# Reading an antibody interface on the copper chaperone CopZ

The target is the copper chaperone CopZ from Desulfotruncus, or possibly one domain of it: MSEYNHMGVPVVKSVLFEVKGMNTPEDRINVMNAIHKYSGVLFIDVNMHEEKVKVDYDPNNITIGDMCRYIESENYIVDVLSDS

The starting binder is an antibody Fv: VH: EVKLHQSGAELVNPGASVKISCKAPGYTSTSYSMEWVKQRPGHGLEWIGEIFPLDGTINYNEKFKDKATFTADTSSNTAYMQLSSLTSDDSAVYYCAKLRRGYWGQGTTVTVSS VL: DIELTQSPSSMYASLGERVTITCKASQDINNNLNWFQQKPGKSPKTLIYHATKLHDGVPSRFSGSGSGQDYSLIISSLEFEDMGIYYCLQGRYLPFTFGGGTKLELK

Predicted starting complex, target first:
Amino acid sequence: MSEYNHMGVPVVKSVLFEVKGMNTPEDRINVMNAIHKYSGVLFIDVNMHEEKVKVDYDPNNITIGDMCRYIESENYIVDVLSDS
Amino acid sequence: EVKLHQSGAELVNPGASVKISCKAPGYTSTSYSMEWVKQRPGHGLEWIGEIFPLDGTINYNEKFKDKATFTADTSSNTAYMQLSSLTSDDSAVYYCAKLRRGYWGQGTTVTVSS
Amino acid sequence: DIELTQSPSSMYASLGERVTITCKASQDINNNLNWFQQKPGKSPKTLIYHATKLHDGVPSRFSGSGSGQDYSLIISSLEFEDMGIYYCLQGRYLPFTFGGGTKLELK
Repeated sequence: MSEYNHMGVPVVKSVLFEVKGMNTPEDRINVMNAIHKYSGVLFIDVNMHEEKVKVDYDPNNITIGDMCRYIESENYIVDVLSDS
Repeated sequence: EVKLHQSGAELVNPGASVKISCKAPGYTSTSYSMEWVKQRPGHGLEWIGEIFPLDGTINYNEKFKDKATFTADTSSNTAYMQLSSLTSDDSAVYYCAKLRRGYWGQGTTVTVSS
Repeated sequence: DIELTQSPSSMYASLGERVTITCKASQDINNNLNWFQQKPGKSPKTLIYHATKLHDGVPSRFSGSGSGQDYSLIISSLEFEDMGIYYCLQGRYLPFTFGGGTKLELK
């Protein structure tokens, strides 16, 4: 069950990753599956051309470090470009 | 080429603490984590754990959770590992590394006197 | 913890010889394997990442192969500067773990 602020709105944060090694449509699916299967990931946007992945997440359920580990375990190189 | 620069060798008494530094250029743009590794003869290489400075996430190897403490200063691009309650078993060369990217520090030798 | 078993633990080889060093993982690590070299008194130097990819500045005589649980480092033609200890490292599961090393000496 997601945490809510005092206004009843779920807590949401965003992170932008640079993900190198995404060359095929299968790579998009692999990246999405690597992080989507865990609780706390709310939205994923994969841009193969720019090598970027934007994730909206609930920080009470998943951390940036967790997401990096999950993506890297599928043989991609991950950097954090920004976070909110 | 990423250069990781570690603080110098330490000679310390049993029961004391030591704090090793590791400075990396721009590690937030090329890699998000810093790993720590212990090396000594007869025990091989051991992963101590890692810190993700941007969000403060820390993962310790269970073997070291009561021995090592990780911190970082993002403004200076420096990670730290403190080793506490030192014994002779803590005498080793310690590396900081960005293991997934294949970058290693030069190592810091810690010698715990008897 | 994932156990990495390197073979051989040590070997002698001649200049120009093809050298193969193996690393077996106790379970599938999906090519999350690095190879690195360490010379006495020196810090490690990464040779191969993601099982098969050559790290920056590493001579093309080095290559990596394998998948799943079984990985190899290959030196196509041994040079004098290749003497040292070679290690594998897996990065799929925490804690990250290392092979026991392979000492390569000139015959």

The site is a helix running from I64 to E74, the loop residues T63, N75 and Y76 on either side, and strand residues from I77 to D83. It mixes nonpolar patches with the acidic E72, E74 and D79 and the basic R69. The heavy chain covers much of the helix and strand, while the light chain mainly meets the helix's far end and the following loop.

Antibody residues are labelled heavy or light and numbered sequentially along each chain; residues without a chain label belong to the target. All structures and binding effects here are computed, and however plausible, none has been measured. Each step is compared with the baseline, the best design up to that point.

## The two ends of the helix and the heavy CDR1 loop

Step 1 combines heavy T30Y, heavy D55L and light N30K. Heavy T30 has no steady contact, heavy D55 hydrogen bonds to the backbone of I64 and G65 and rests against I64, and light N30 hydrogen bonds to E74 and, through its backbone, to N75. Predicted binding is weaker. The variant cannot be placed reliably on the target, and the blame cannot be divided. One plausible cost is that leucine cannot accept hydrogen bonds from the backbone NH groups exposed at the start of a helix, as aspartate can.

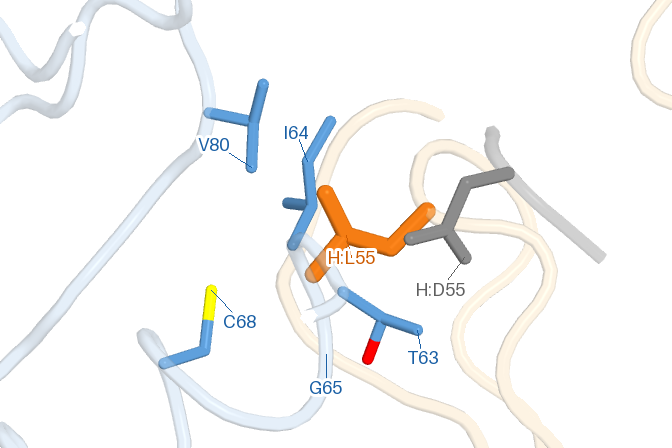
Heavy D55L near T63, I64, G65, C68 and V80, with the variant laid onto the earlier pose, the old side chain gray, the new one orange and target residues blue. In every panel, a dashed line is a polar contact in that particular model; the text follows the consensus of the predictions, so the two can differ.

Step 2 tries heavy S33N, at a CDR1 position with no steady target contact. It comes out behind in the prediction, and its binding geometry is uncertain. No lost contact of the serine explains this, though there may be little room for a larger side chain.

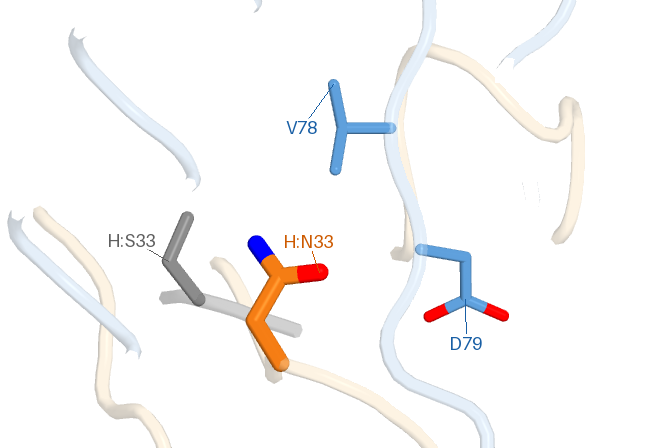
Heavy S33N, shown with V78 and D79.

In step 3, light R92M replaces a CDR3 arginine that forms a salt bridge with E74. The prediction is for weaker binding, with no dependable model of the complex. Methionine is long and flexible but uncharged, which suggests that reach alone does not suffice here.

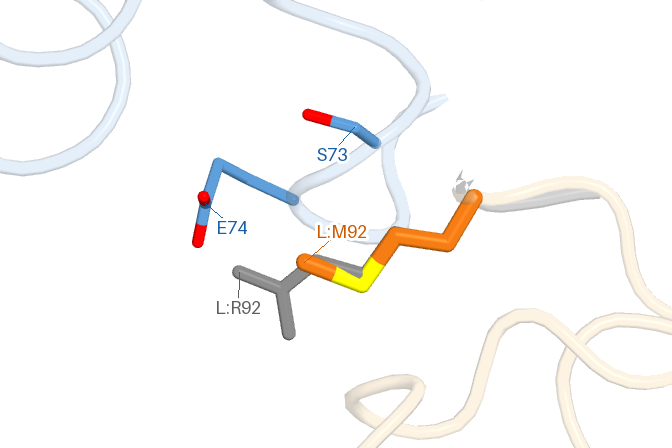
Light R92M near S73 and E74, with the variant laid onto the earlier pose.

Step 4 exchanges the same partner of E74 for a small polar residue, light R92S. This also falls behind in the prediction and leaves the pose in doubt. The two replacements share the loss of positive charge, the likeliest cause.

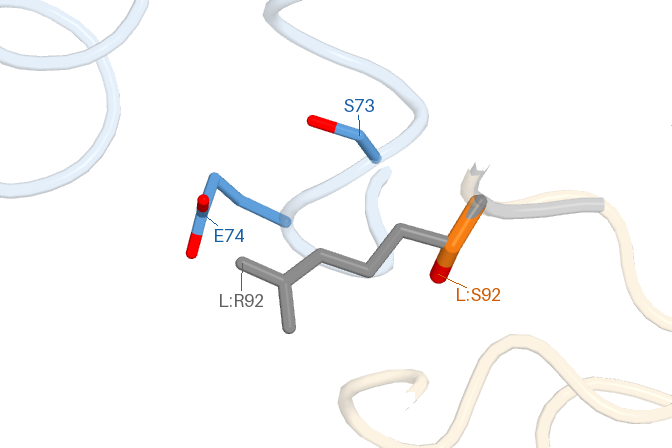
Light R92S beside S73 and E74, superposed on the earlier pose.

Step 5 makes heavy D55H alone, changing the aspartate that bonds to the backbone of I64 and G65. Predicted binding weakens, and no trustworthy placement emerges. Histidine can hydrogen bond, but it is bulkier and lacks the negative charge that suits the start of a helix, so it probably makes a poor cap.

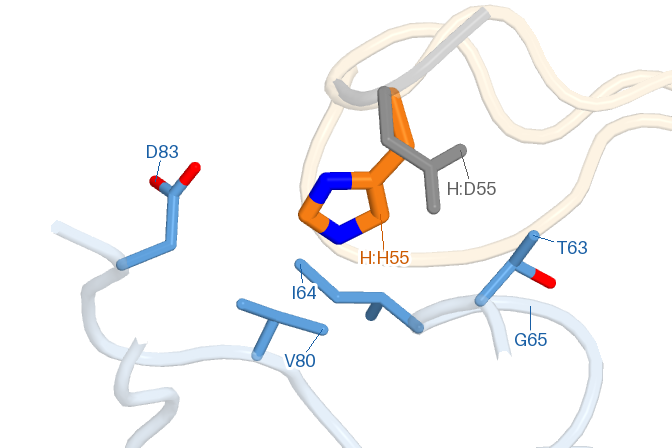
Heavy D55H near T63, I64, G65, V80 and D83, with the variant laid onto the earlier pose.

Light N32 lies against S73 and hydrogen bonds to its backbone; step 6 lengthens it with light N32Q. The variant comes out behind in the prediction, again without a reliable pose. The amide is retained, so the extra methylene may push it beyond its partner. The starting design remains the baseline.

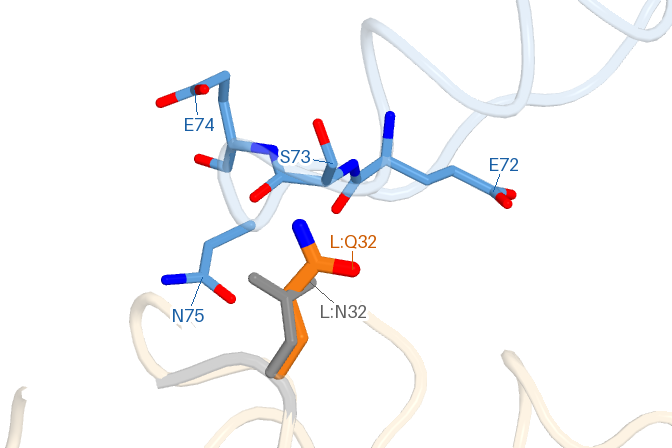
Light N32Q near E72, S73, E74 and N75, superposed on the earlier pose.

## Loop positions at the edge of the contact

Step 7, heavy S31G, removes a side chain that only grazes D79. Predicted binding is stronger, and this becomes the baseline. The glycine brushes C68 and V80, heavy Y32 gains a hydrogen bond to D79, and heavy L54 takes over from heavy D55 in resting against I64. Light R92 loses its salt bridge in this model. Glycine may let the loop settle differently, though the contacts show a mixed exchange.

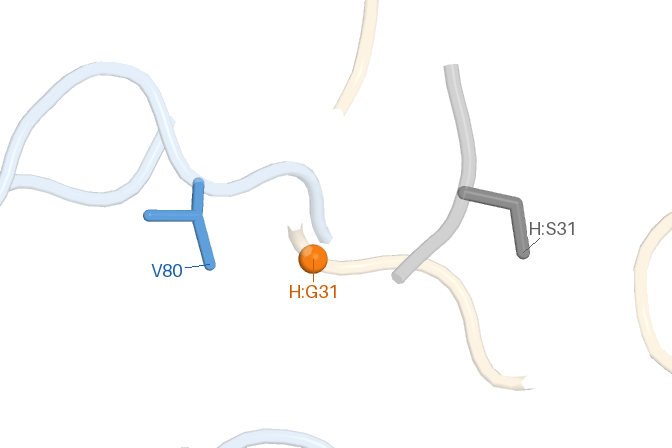
Heavy S31G beside V80, with the old binder laid onto the new pose.

Step 8 introduces light Y93E, where the tyrosine makes no steady contact with the target. It comes out ahead in the prediction and is carried forward. The glutamate makes no steady contact either, but hydrogen bonds appear from light R92 to the S73 backbone, light N30 to E74, and heavy R100 to the E72 backbone, while heavy Y32 stops leaning on D79. Any benefit seems indirect, perhaps through the positioning of nearby loops.

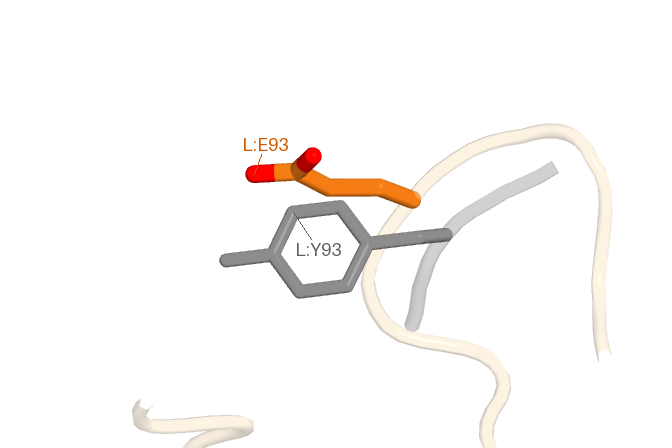
Light Y93E, with no target residue close enough to be drawn.

Heavy P53, in CDR2, likewise has no steady contact, and step 9 tests heavy P53V. The baseline keeps its lead, as predicted binding is weaker. Valine finds no partner, heavy R100 loses its bond to the E72 backbone, and heavy R101 loses a salt bridge with E72. Proline restricts the backbone and may hold the loop in a useful shape.

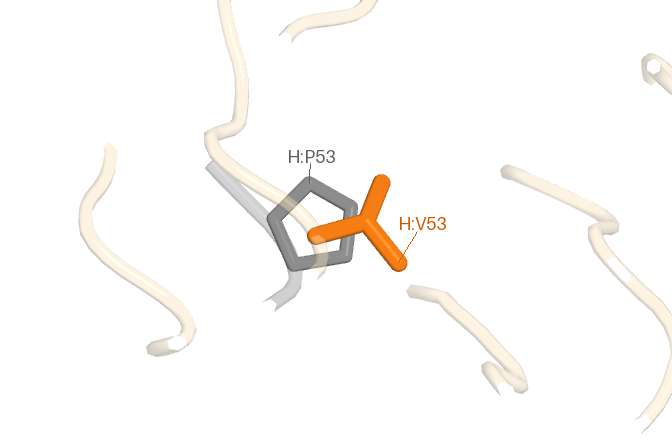
Heavy P53V, with no target residue near enough to appear.

## The helix face around R69 and E72

Step 10 brings together heavy G31S, heavy R100T and light R92K. In the baseline, heavy G31 skims D79 and V80; heavy R100 lies against E72, forming a salt bridge and a bond to its backbone; and light R92 bonds to the S73 backbone and pairs with E74. The combination is predicted to bind more strongly and becomes the baseline, with light E93 retained.

The restored serine lightly touches V78 and D79, the threonine contacts and hydrogen bonds to E72, and the lysine keeps both of arginine's interactions. Heavy E35 gains a salt bridge with R69, heavy T57 meets G65, and light N32 bonds to N75, although it loses its close fit against S73 and light N30 lets go of E74. In the starting model heavy R100 sits near the like-charged R69, so removing it may relieve repulsion. This step does not isolate that effect.

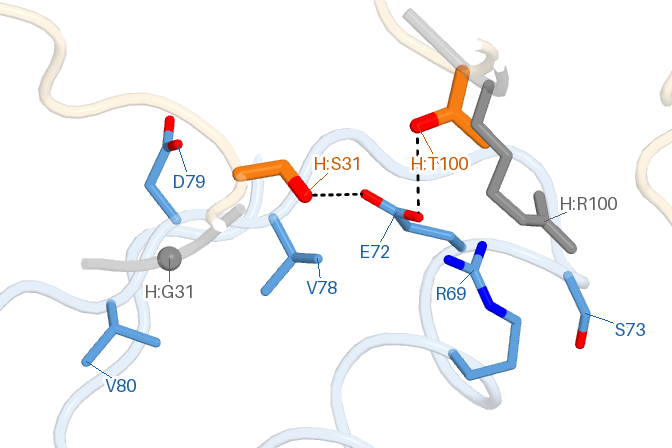
Heavy R100T and heavy G31S, shown with R69, E72, S73, V78, D79 and V80.

Step 11 combines heavy S31Q, heavy F52W and heavy L54T. The serine grazes V78 and D79, the phenylalanine covers G65, C68 and R69, and the leucine nestles against I64 and V80. Predicted binding is weaker. The pose shifts: glutamine only brushes I64, G65, C68 and V80, tryptophan lies on R69 and E72, and threonine has no steady contact. Heavy Y32 gains contacts, but heavy E35 and E50 lose their salt bridges to R69, and heavy D55 its bond to I64. A larger ring or the loss of leucine's nonpolar reach could each contribute.

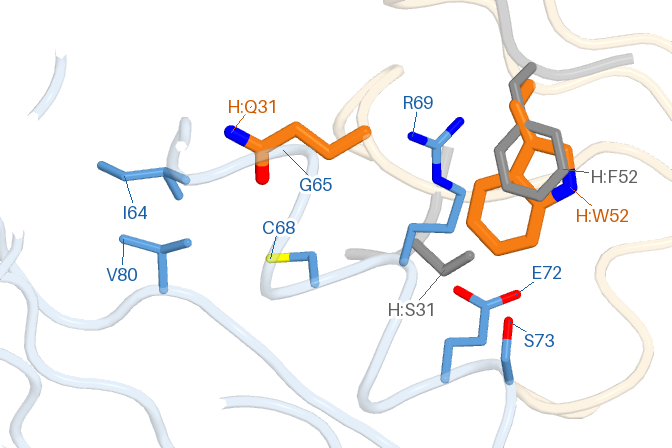
Heavy S31Q and heavy F52W near I64, G65, C68, R69, E72, S73 and V80, with the old binder laid onto the new pose.

## Small polar residues in heavy CDR1 and CDR2

Step 12 makes heavy S31D alone, at the serine that skims V78 and D79. It comes out far behind in the prediction. The aspartate has no steady contact, and light N32 loses its bond to N75, while light H50 gains one and light Y49 meets I77. Repulsion from the nearby D79 is a likely reason, since the uncharged serine and glycine are both accommodated.

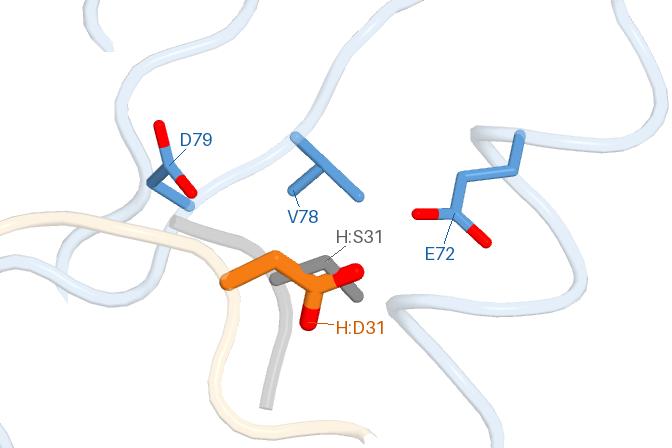
Heavy S31D, shown with E72, V78 and D79.

Heavy T57 hydrogen bonds to T63 and sits against G65; step 13 trims off its methyl group with heavy T57S. Predicted binding is much weaker. Serine touches T63 but keeps neither original interaction. Heavy D55 loses its bond to G65 and light N32 releases N75, despite new contacts from heavy L54 to D83 and light H50 to I77. The methyl probably fills space beside the glycine and orients the hydroxyl.

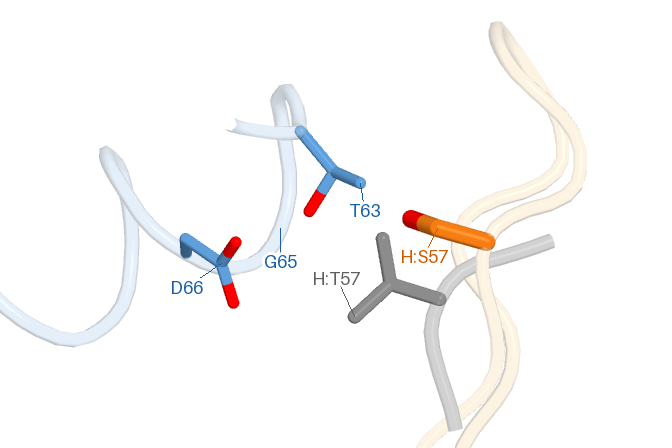
Heavy T57S beside T63, G65 and D66.

Step 14, heavy S33R, replaces a serine that now lightly touches R69. The variant trails the baseline in the prediction. Arginine bonds to the G65 backbone and forms a salt bridge with E72, but it also presses against the positive R69. Heavy F52 gains contact with I64, while heavy T100 loses its bond to E72 and light N32 its snug contact with N75. Crowding would fit both this result and the asparagine one, with charge repulsion a possible extra cost here.

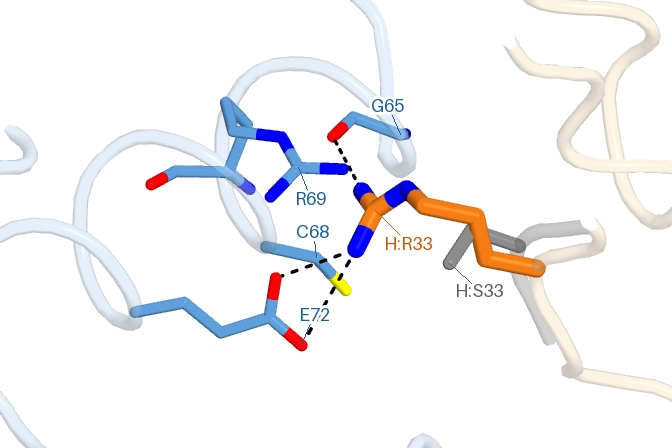
Heavy S33R among G65, C68, R69 and E72.

## The light chain at S73 and E74

Step 15 is light K92R, at the lysine that bonds to the S73 backbone and pairs with E74. Predicted binding is stronger, and the replacement is kept. Arginine makes the same interactions, so the contacts do not explain the gain; its flat guanidinium group may serve both partners with better geometry.

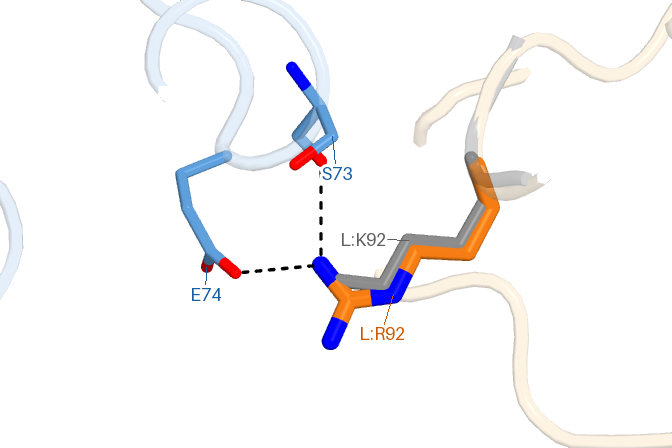
Light K92R beside S73 and E74.

## The whole interface

The best design overall is the one from step 15: VH: EVKLHQSGAELVNPGASVKISCKAPGYTSTSYSMEWVKQRPGHGLEWIGEIFPLDGTINYNEKFKDKATFTADTSSNTAYMQLSSLTSDDSAVYYCAKLTRGYWGQGTTVTVSS VL: DIELTQSPSSMYASLGERVTITCKASQDINNNLNWFQQKPGKSPKTLIYHATKLHDGVPSRFSGSGSGQDYSLIISSLEFEDMGIYYCLQGRELPFTFGGGTKLELK

With heavy S31 and light R92 restored, it differs from the start only by heavy R100T and light Y93E. Together these put it far ahead of the starting design in the prediction, with a confidently modelled interface.

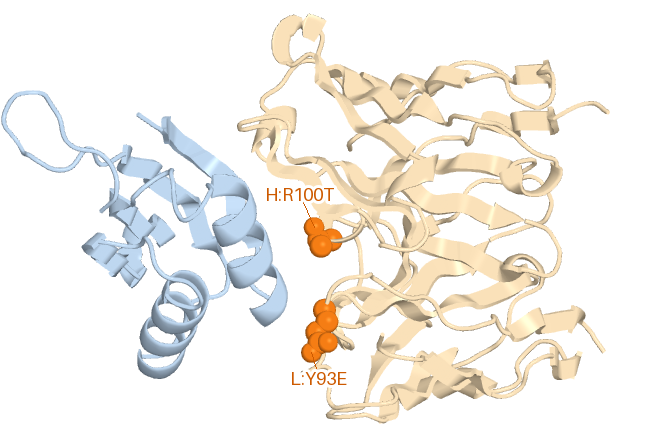
The final complex, with the target pale blue, the binder pale orange and side chains that differ from the start as orange spheres.

The predictions favor a binder that surrounds R69 with acidic partners, heavy E35 and E50, and with nonpolar support from heavy F52, light L94 and light F96. The neighboring E72 is served by a small, neutral threonine at heavy 100. At the start of the helix, they favor aspartate at heavy 55 for the exposed backbone, threonine at heavy 57 for T63 and G65, and leucine at heavy 54 for I64 and V80. At the far end, they favor a positive residue at light 92, preferably arginine, for S73 and E74, and asparagine at light 32 for the backbone and N75. Heavy R101 holds the strand at I77 and V78, while heavy P53 and light E93 seem to help indirectly.

The same predictions argue against an acid at heavy 31 near D79, larger side chains at heavy 33, extra positive charge beside R69, and even small changes of shape at heavy 57 or light 32.